Q: The target is a DUF4937 domain-containing protein from a Verrucomicrobiota bacterium, possibly just one domain of it.

Target sequence: MLAKWIAVDASNRAAFDEAQKRWSDLAEHDGFIAQVGGWVDAFPAKAGILGLWRSFGAYRQFMETGHAEIALQQKEICERIDITVAGVIMHINQPDPQLLAGSAACLRVSDVTLQPNSSPIFVARQLEIWNPALGSAEGMLGALVCRVDGNHDRFLAASFWRDRAALENFQATIFPATSKEAETDTYTKSLVSYHFALEPGWRVVKAH

Starting nanobody, numbered sequentially: EVQLVESGGGLVQAGGSLRLSCVASGIIFPTEAQAWYRQPPGNERDWVATITPTKIPYADSVKGRFTVSRDNAKNTLYLQMNSLEPEDTATYYCWDLKPNIWGQGTLVTVSS

Predicted complex (target, then binder):
Amino acid sequence: MLAKWIAVDASNRAAFDEAQKRWSDLAEHDGFIAQVGGWVDAFPAKAGILGLWRSFGAYRQFMETGHAEIALQQKEICERIDITVAGVIMHINQPDPQLLAGSAACLRVSDVTLQPNSSPIFVARQLEIWNPALGSAEGMLGALVCRVDGNHDRFLAASFWRDRAALENFQATIFPATSKEAETDTYTKSLVSYHFALEPGWRVVKAH
Amino acid sequence: EVQLVESGGGLVQAGGSLRLSCVASGIIFPTEAQAWYRQPPGNERDWVATITPTKIPYADSVKGRFTVSRDNAKNTLYLQMNSLEPEDTATYYCWDLKPNIWGQGTLVTVSS
């Protein structure tokens, strides 16, 4: 399974909102699972979009045959588009990504750059400390851990939340305690977090 | 000085089995975590499996075919590889968390 993470700078929010609603045809694409997104908290001109695909092959076929026209339209209304493609290596709580995308009210995406050659430390700490802590968090519906394609020391963690209050409580309580227990700052170089309510009009879920 | 030394690599036919060993010196197993990784020719190093105090998760590509075990009396980590495929051809590395070290690797070649 593949995750496509898109961080966008779009100062014309209305134009971007309208353009983002045009992706509804993704639901017909073979190997598509879901796409969700929203406006990033505290950054009114920044949006996050998470797309999920069954395989790199299905995603690549989509990029070759159906992507260009919609992408050209968005390129004219965005100041910056940062695309990250990553392979899913872990599922936490809910293994069905369609259920997560269909039911979550908000999303947290962590983009983690590790110290050189620290990916095995990250994997071990996720398995033993972070994943259990995240899985026990009240209101956490499910999460994905993904390795960035072509970068051994870069990972994405996407967690799906019932509501904003649950996510905020995790950030205030479980996150700092777990980070200390895992000694996370000893193997991470940087962490960028995106928190946002999911925009209903941007939601695309494969029907069957 | 802490060292990890892999052994047991070689040439094997598709459908065959192979057992890799990783002997540690300068540390005593069990430590917090150990892992197996592999690097296919011309590709990046990929995760195979991690052994922690509570669980032994595997990469999807090797689940049901590969088994990790550890013999603490021999200070040795093992990777049992069954039903080998040509895609399993790689240099296999063992890794330890504390200290954060790698072995030198052992080459596995699976012929069709």

A: All structures and outcomes here are model predictions, and none has been tested experimentally.

Q: Is the N100->K variant, altered in the binder's CDR3, a weaker or stronger partner for the target?

A: Weaker, the predictions suggest. Neither design docks convincingly, so contacts offer no explanation. The starting design remains the reference.

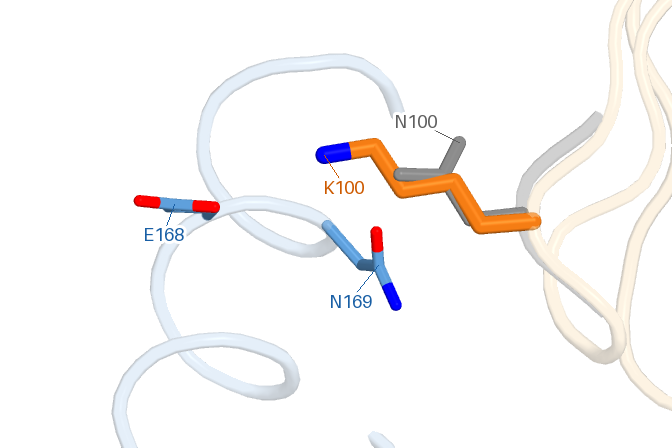
N100->K near target E168 and N169, with the old binder overlaid on the new pose, the old side chain gray, the new one orange and target residues blue. Throughout, dashed lines are the polar contacts of just the one model drawn; some don't hold up in repeat predictions, and the text doesn't count them.

Q: With P53->S in CDR2, does the binder hold the target more tightly than the reference does?

A: No, predicted binding is essentially unchanged. The binder's placement is uncertain with either residue, and proline stays.

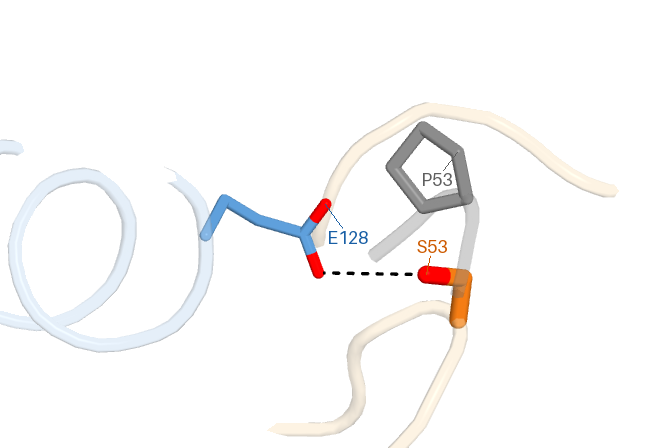
P53->S beside target E128.

Q: Does N100->F leave the target bound more firmly?

A: No, less firmly in the model. There is still no reliable pose to interpret, and asparagine stays.

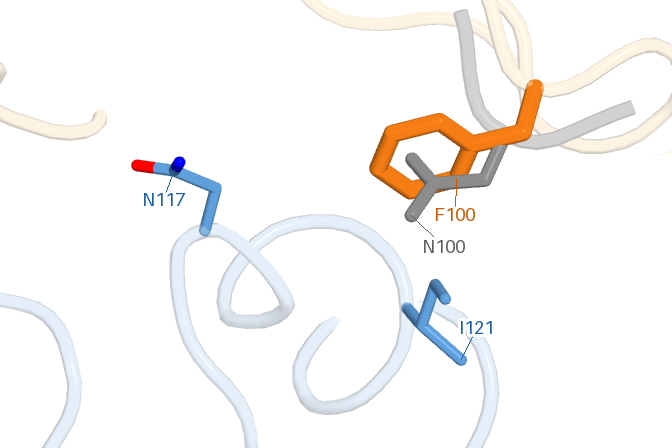
N100->F with target N117 and I121.

Q: Would K55->L, in CDR2, help or hurt the interaction?

A: Help, by prediction, and this variant becomes the reference. The binder now takes up a defined position, with L55 grazing target L127. An uncharged, oily side chain plausibly suits that leucine better, though so light a contact may not explain the whole gain.

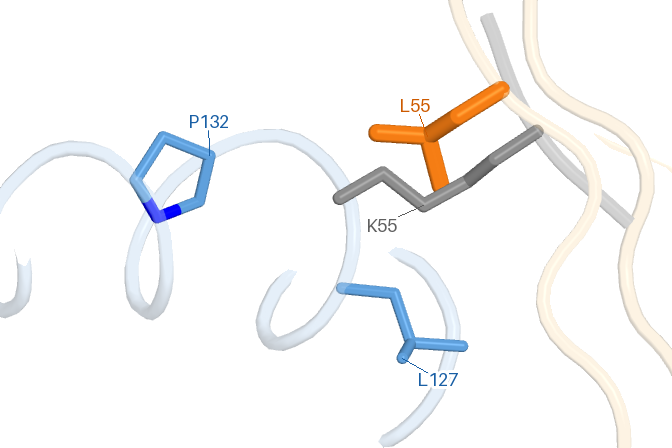
K55->L with target L127 and P132.

Q: In this reference, binder K98 in CDR3 forms a salt bridge with target E183 and lies near the like-charged R125. Is the K98->N variant a weaker or stronger partner?

A: Much weaker, it appears from the model, and no dependable pose remains. Asparagine removes both an attraction and a repulsion. The attraction may matter more here, but the contacts do not settle that. Lysine stays.

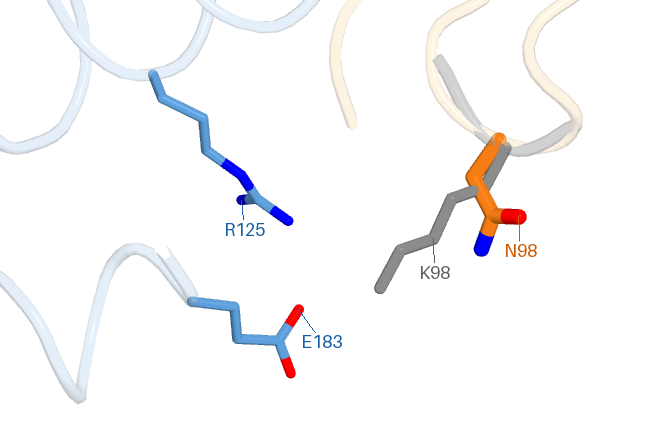
K98->N, overlaid on the earlier design's pose, with target R125 and E183.

Q: Binder N100 now hydrogen-bonds to the backbone of target N117 and rests against I121. In this setting, does N100->K bind more tightly?

A: No, predicted binding is far weaker, and the docking becomes uncertain. A long, charged side chain probably fits poorly where a compact amide reaches the backbone. The replacement is dropped.

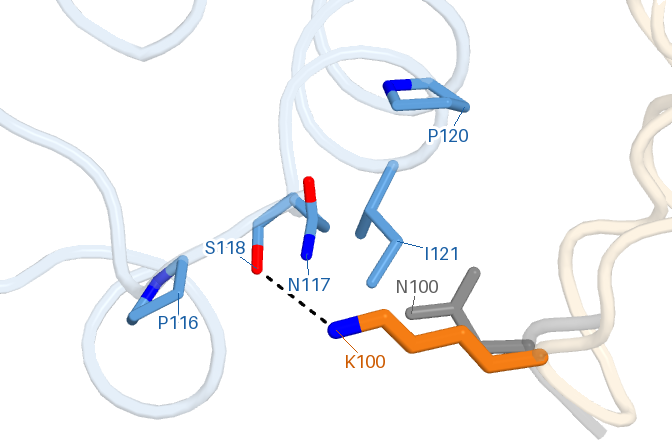
N100->K with target P116, N117, S118, P120 and I121.

Q: Does N100->S, at that same spot by target N117 and I121, leave the target held more firmly?

A: No, less firmly, as modelled. Serine still touches I121 but loses the hydrogen bond to N117. It seems small enough to fit yet too short to reach the backbone, so N100 is kept.

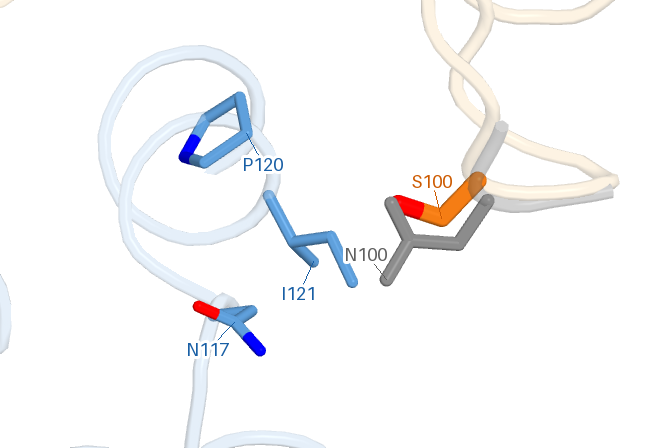
N100->S with target N117, P120 and I121.

Q: Binder L97, also in CDR3, leans on target I121. Would L97->N help or hurt?

A: Hurt, and badly, the predictions say. The binder no longer has a clear placement. Asparagine is close to leucine in size but polar, so the likely loss is hydrophobic contact with I121. Leucine stays.

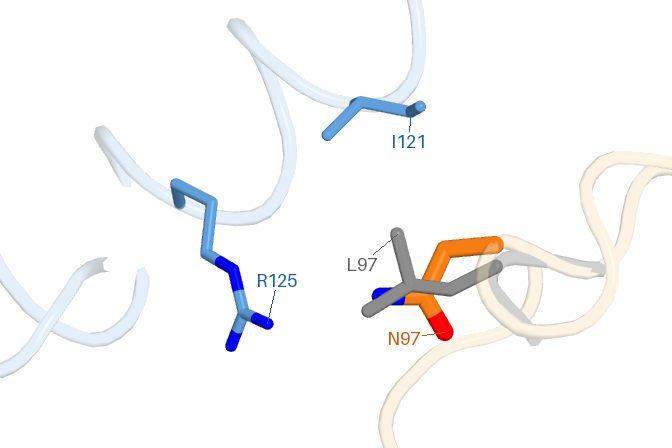
L97->N, overlaid on the earlier design's pose, with target I121 and R125.

Q: Take L55->Y, L97->D and N100->F together. The old residues touch target L127 lightly, I121, and both N117 and I121, respectively. Is this variant a weaker or stronger partner?

A: Far weaker, by prediction, with no trustworthy pose, so none is kept. Aspartate puts a charge beside oily I121, and phenylalanine has no side-chain group to hydrogen-bond with N117. Either could contribute, as could tyrosine's bulk, but their effects cannot be separated.

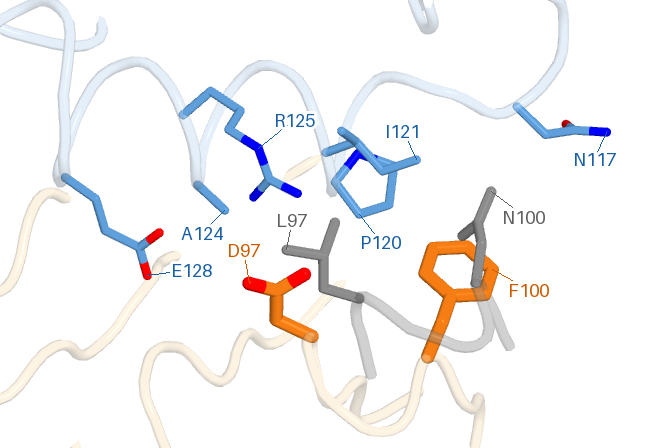
N100->F and L97->D with target N117, P120, I121, A124, R125 and E128.

Q: Does L97->Q, replacing the leucine against target I121, give tighter binding than the reference?

A: No, computed binding is much weaker, and the pose is again unresolved. Glutamine is longer than asparagine but fares poorly too, which points to polarity more than reach. L97 remains.

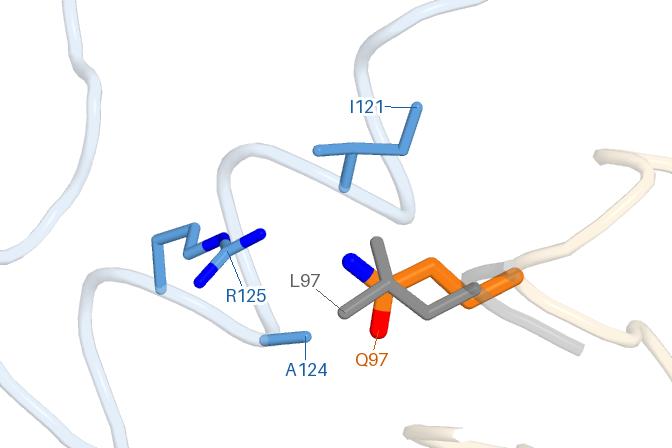
L97->Q with target I121, A124 and R125.

Q: Binder I28, in CDR1, makes no consistent contact with the target. Does I28->T leave the target bound more firmly?

A: Yes, more firmly in the model, and this becomes the reference, carrying T28 and L55. Threonine makes no lasting contact either, so the interface does not explain the gain. An indirect effect on the loop is possible.

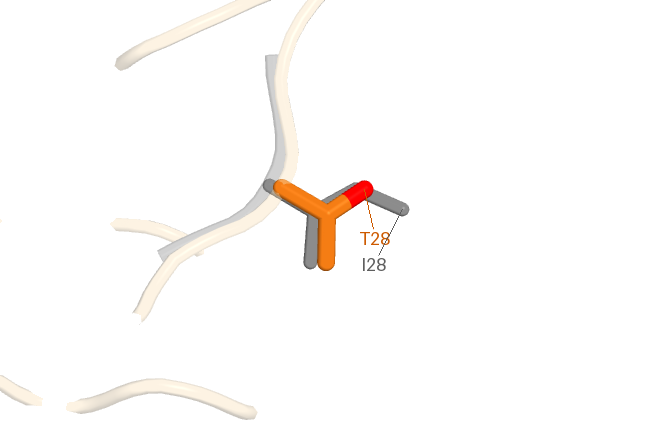
I28->T, with no target residue close enough to be drawn.

Q: Would N100->R help or hurt, given the asparagine's contacts with target N117 and I121?

A: It is predicted to hurt greatly, and the binder loses its defined position. As with lysine, a long, positive side chain seems unable to stand in for the short amide. N100 stays.

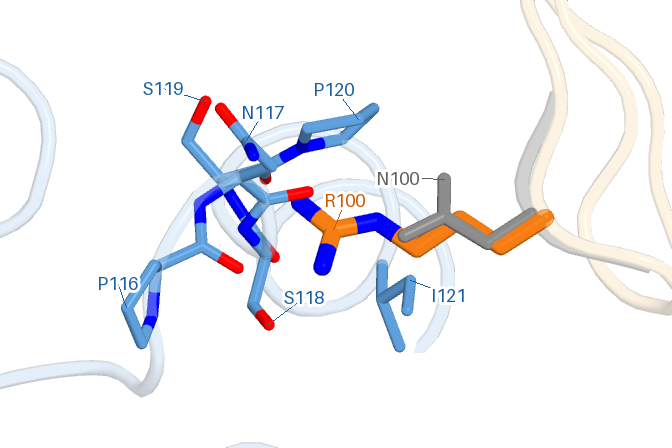
N100->R, overlaid on the earlier design's pose, with target P116, N117, S118, S119, P120 and I121.

Q: Binder L55 only brushes target L127. Is the L55->K variant, which restores the starting residue, a weaker or stronger partner?

A: Much weaker, the model indicates. Lysine gains a hydrogen bond to the backbone of L127, but binder E44 loses its hydrogen bond and packing with target H152, and binder T52 loses contact with target E128. Position 55 may therefore influence how the whole binder sits, and one new hydrogen bond does not seem to compensate. Leucine is kept.

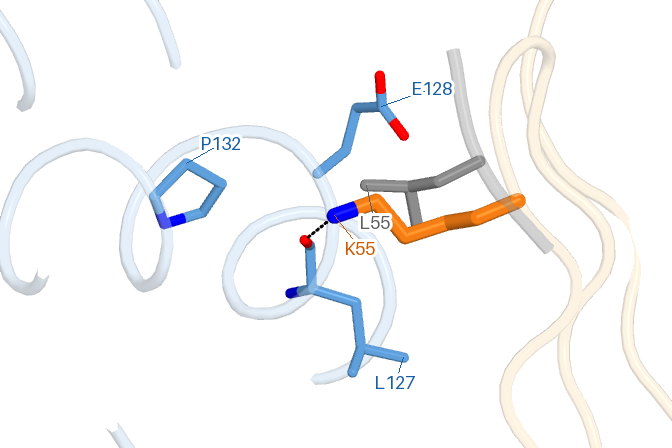
L55->K with target L127, E128 and P132.

Q: Consider T52->V, T54->K and P57->G together in CDR2. Binder T52 lies against target E128, T54 just grazes it, and P57 rests on L127. Does this variant bind more tightly?

A: Yes, far more tightly by prediction, and it becomes the reference. V52 contacts target A124 as well as E128, K54 has no persistent contact, and G57 only skims L127. Elsewhere, binder W47 gains packing with target M90, and binder P53 with E128. Binder E32 comes near the like-charged E128, and the salt bridge from binder K98 to E183 disappears, so that bridge is evidently dispensable here.

Valine's nonpolar surface may suit A124, and glycine may let the binder settle differently, but no single replacement can be credited.

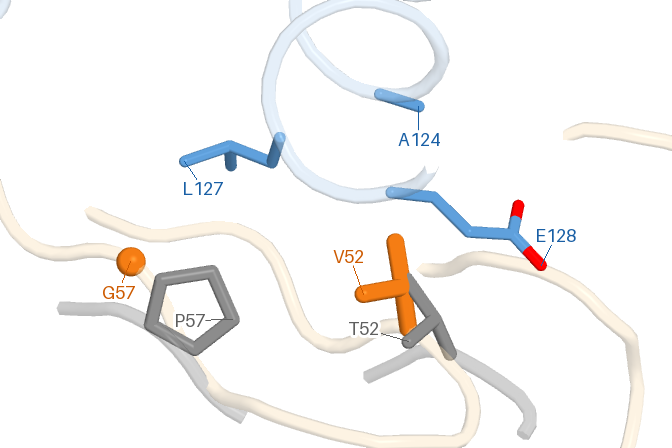
T52->V and P57->G with target A124, L127 and E128.

Q: Does L97->I, at the binder's contact with target I121, leave the target bound more firmly?

A: No, about as firmly, the predictions say. Isoleucine keeps the I121 contact, which fits a need for a hydrophobic residue more than for one exact shape. Binder K98 is no longer close to target R125, with no evident benefit. The reference keeps leucine.

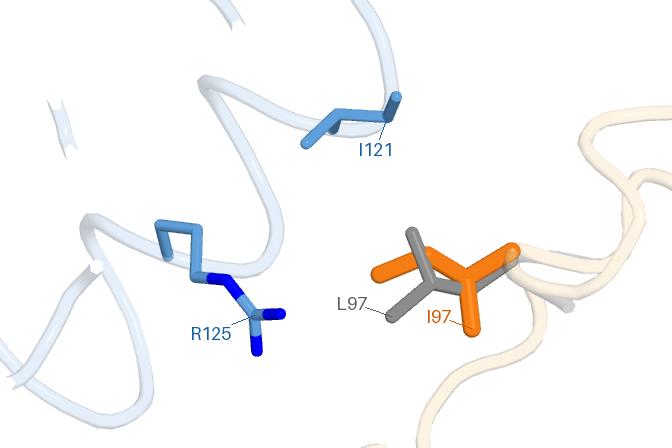
L97->I with target I121 and R125.

Q: Which design is best overall?

A: The one carrying I28->T, T52->V, T54->K, K55->L and P57->G. It is predicted to bind far better than the start, with a confidently modelled interface.

Its sequence is: EVQLVESGGGLVQAGGSLRLSCVASGITFPTEAQAWYRQPPGNERDWVATIVPKLIGYADSVKGRFTVSRDNAKNTLYLQMNSLEPEDTATYYCWDLKPNIWGQGTLVTVSS

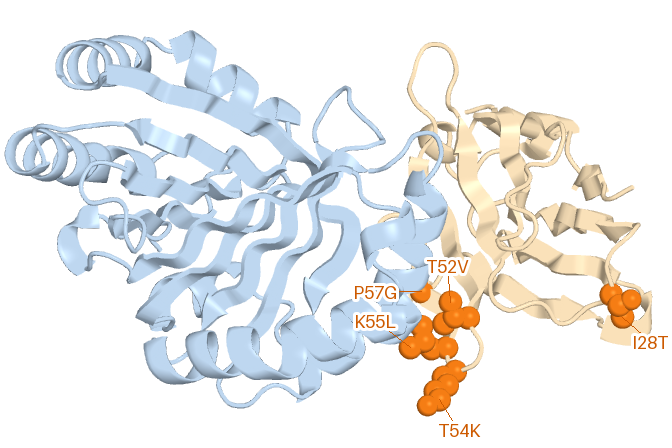
The whole final complex, with the target pale blue, the binder pale orange and side chains that differ from the start as orange spheres.

Q: What does this target want from a binder?

A: The predictions favor nonpolar cover along the target's helical surface from P120 to E128. Binder Y37 and W102 meet P120, W95 spans P120, I121 and A124, and position 97 takes leucine or isoleucine against I121. From CDR2, T50, V52, P53 and L55 cover A124, L127 and E128, while framework W47 links V123 and L127 to the strand residues I89 and M90.

Polar contacts border this patch. Asparagine is the favored residue among those tried at binder position 100, where it hydrogen-bonds to the backbone of target N117. Binder E32 pairs with target R125, and E44 and D46 with R147. The backbone of binder R45 also bonds to R147, and binder D60 to target H91. These charged residues and the framework aromatics are never varied, so their importance is inferred from the structure alone.

The predictions also favor threonine over isoleucine at binder position 28, for unclear reasons, and V52, K54 and G57 as a set. They argue against polar residues at 97, lysine at 55, asparagine at 98, and either long, bulky side chains or the shorter serine at 100.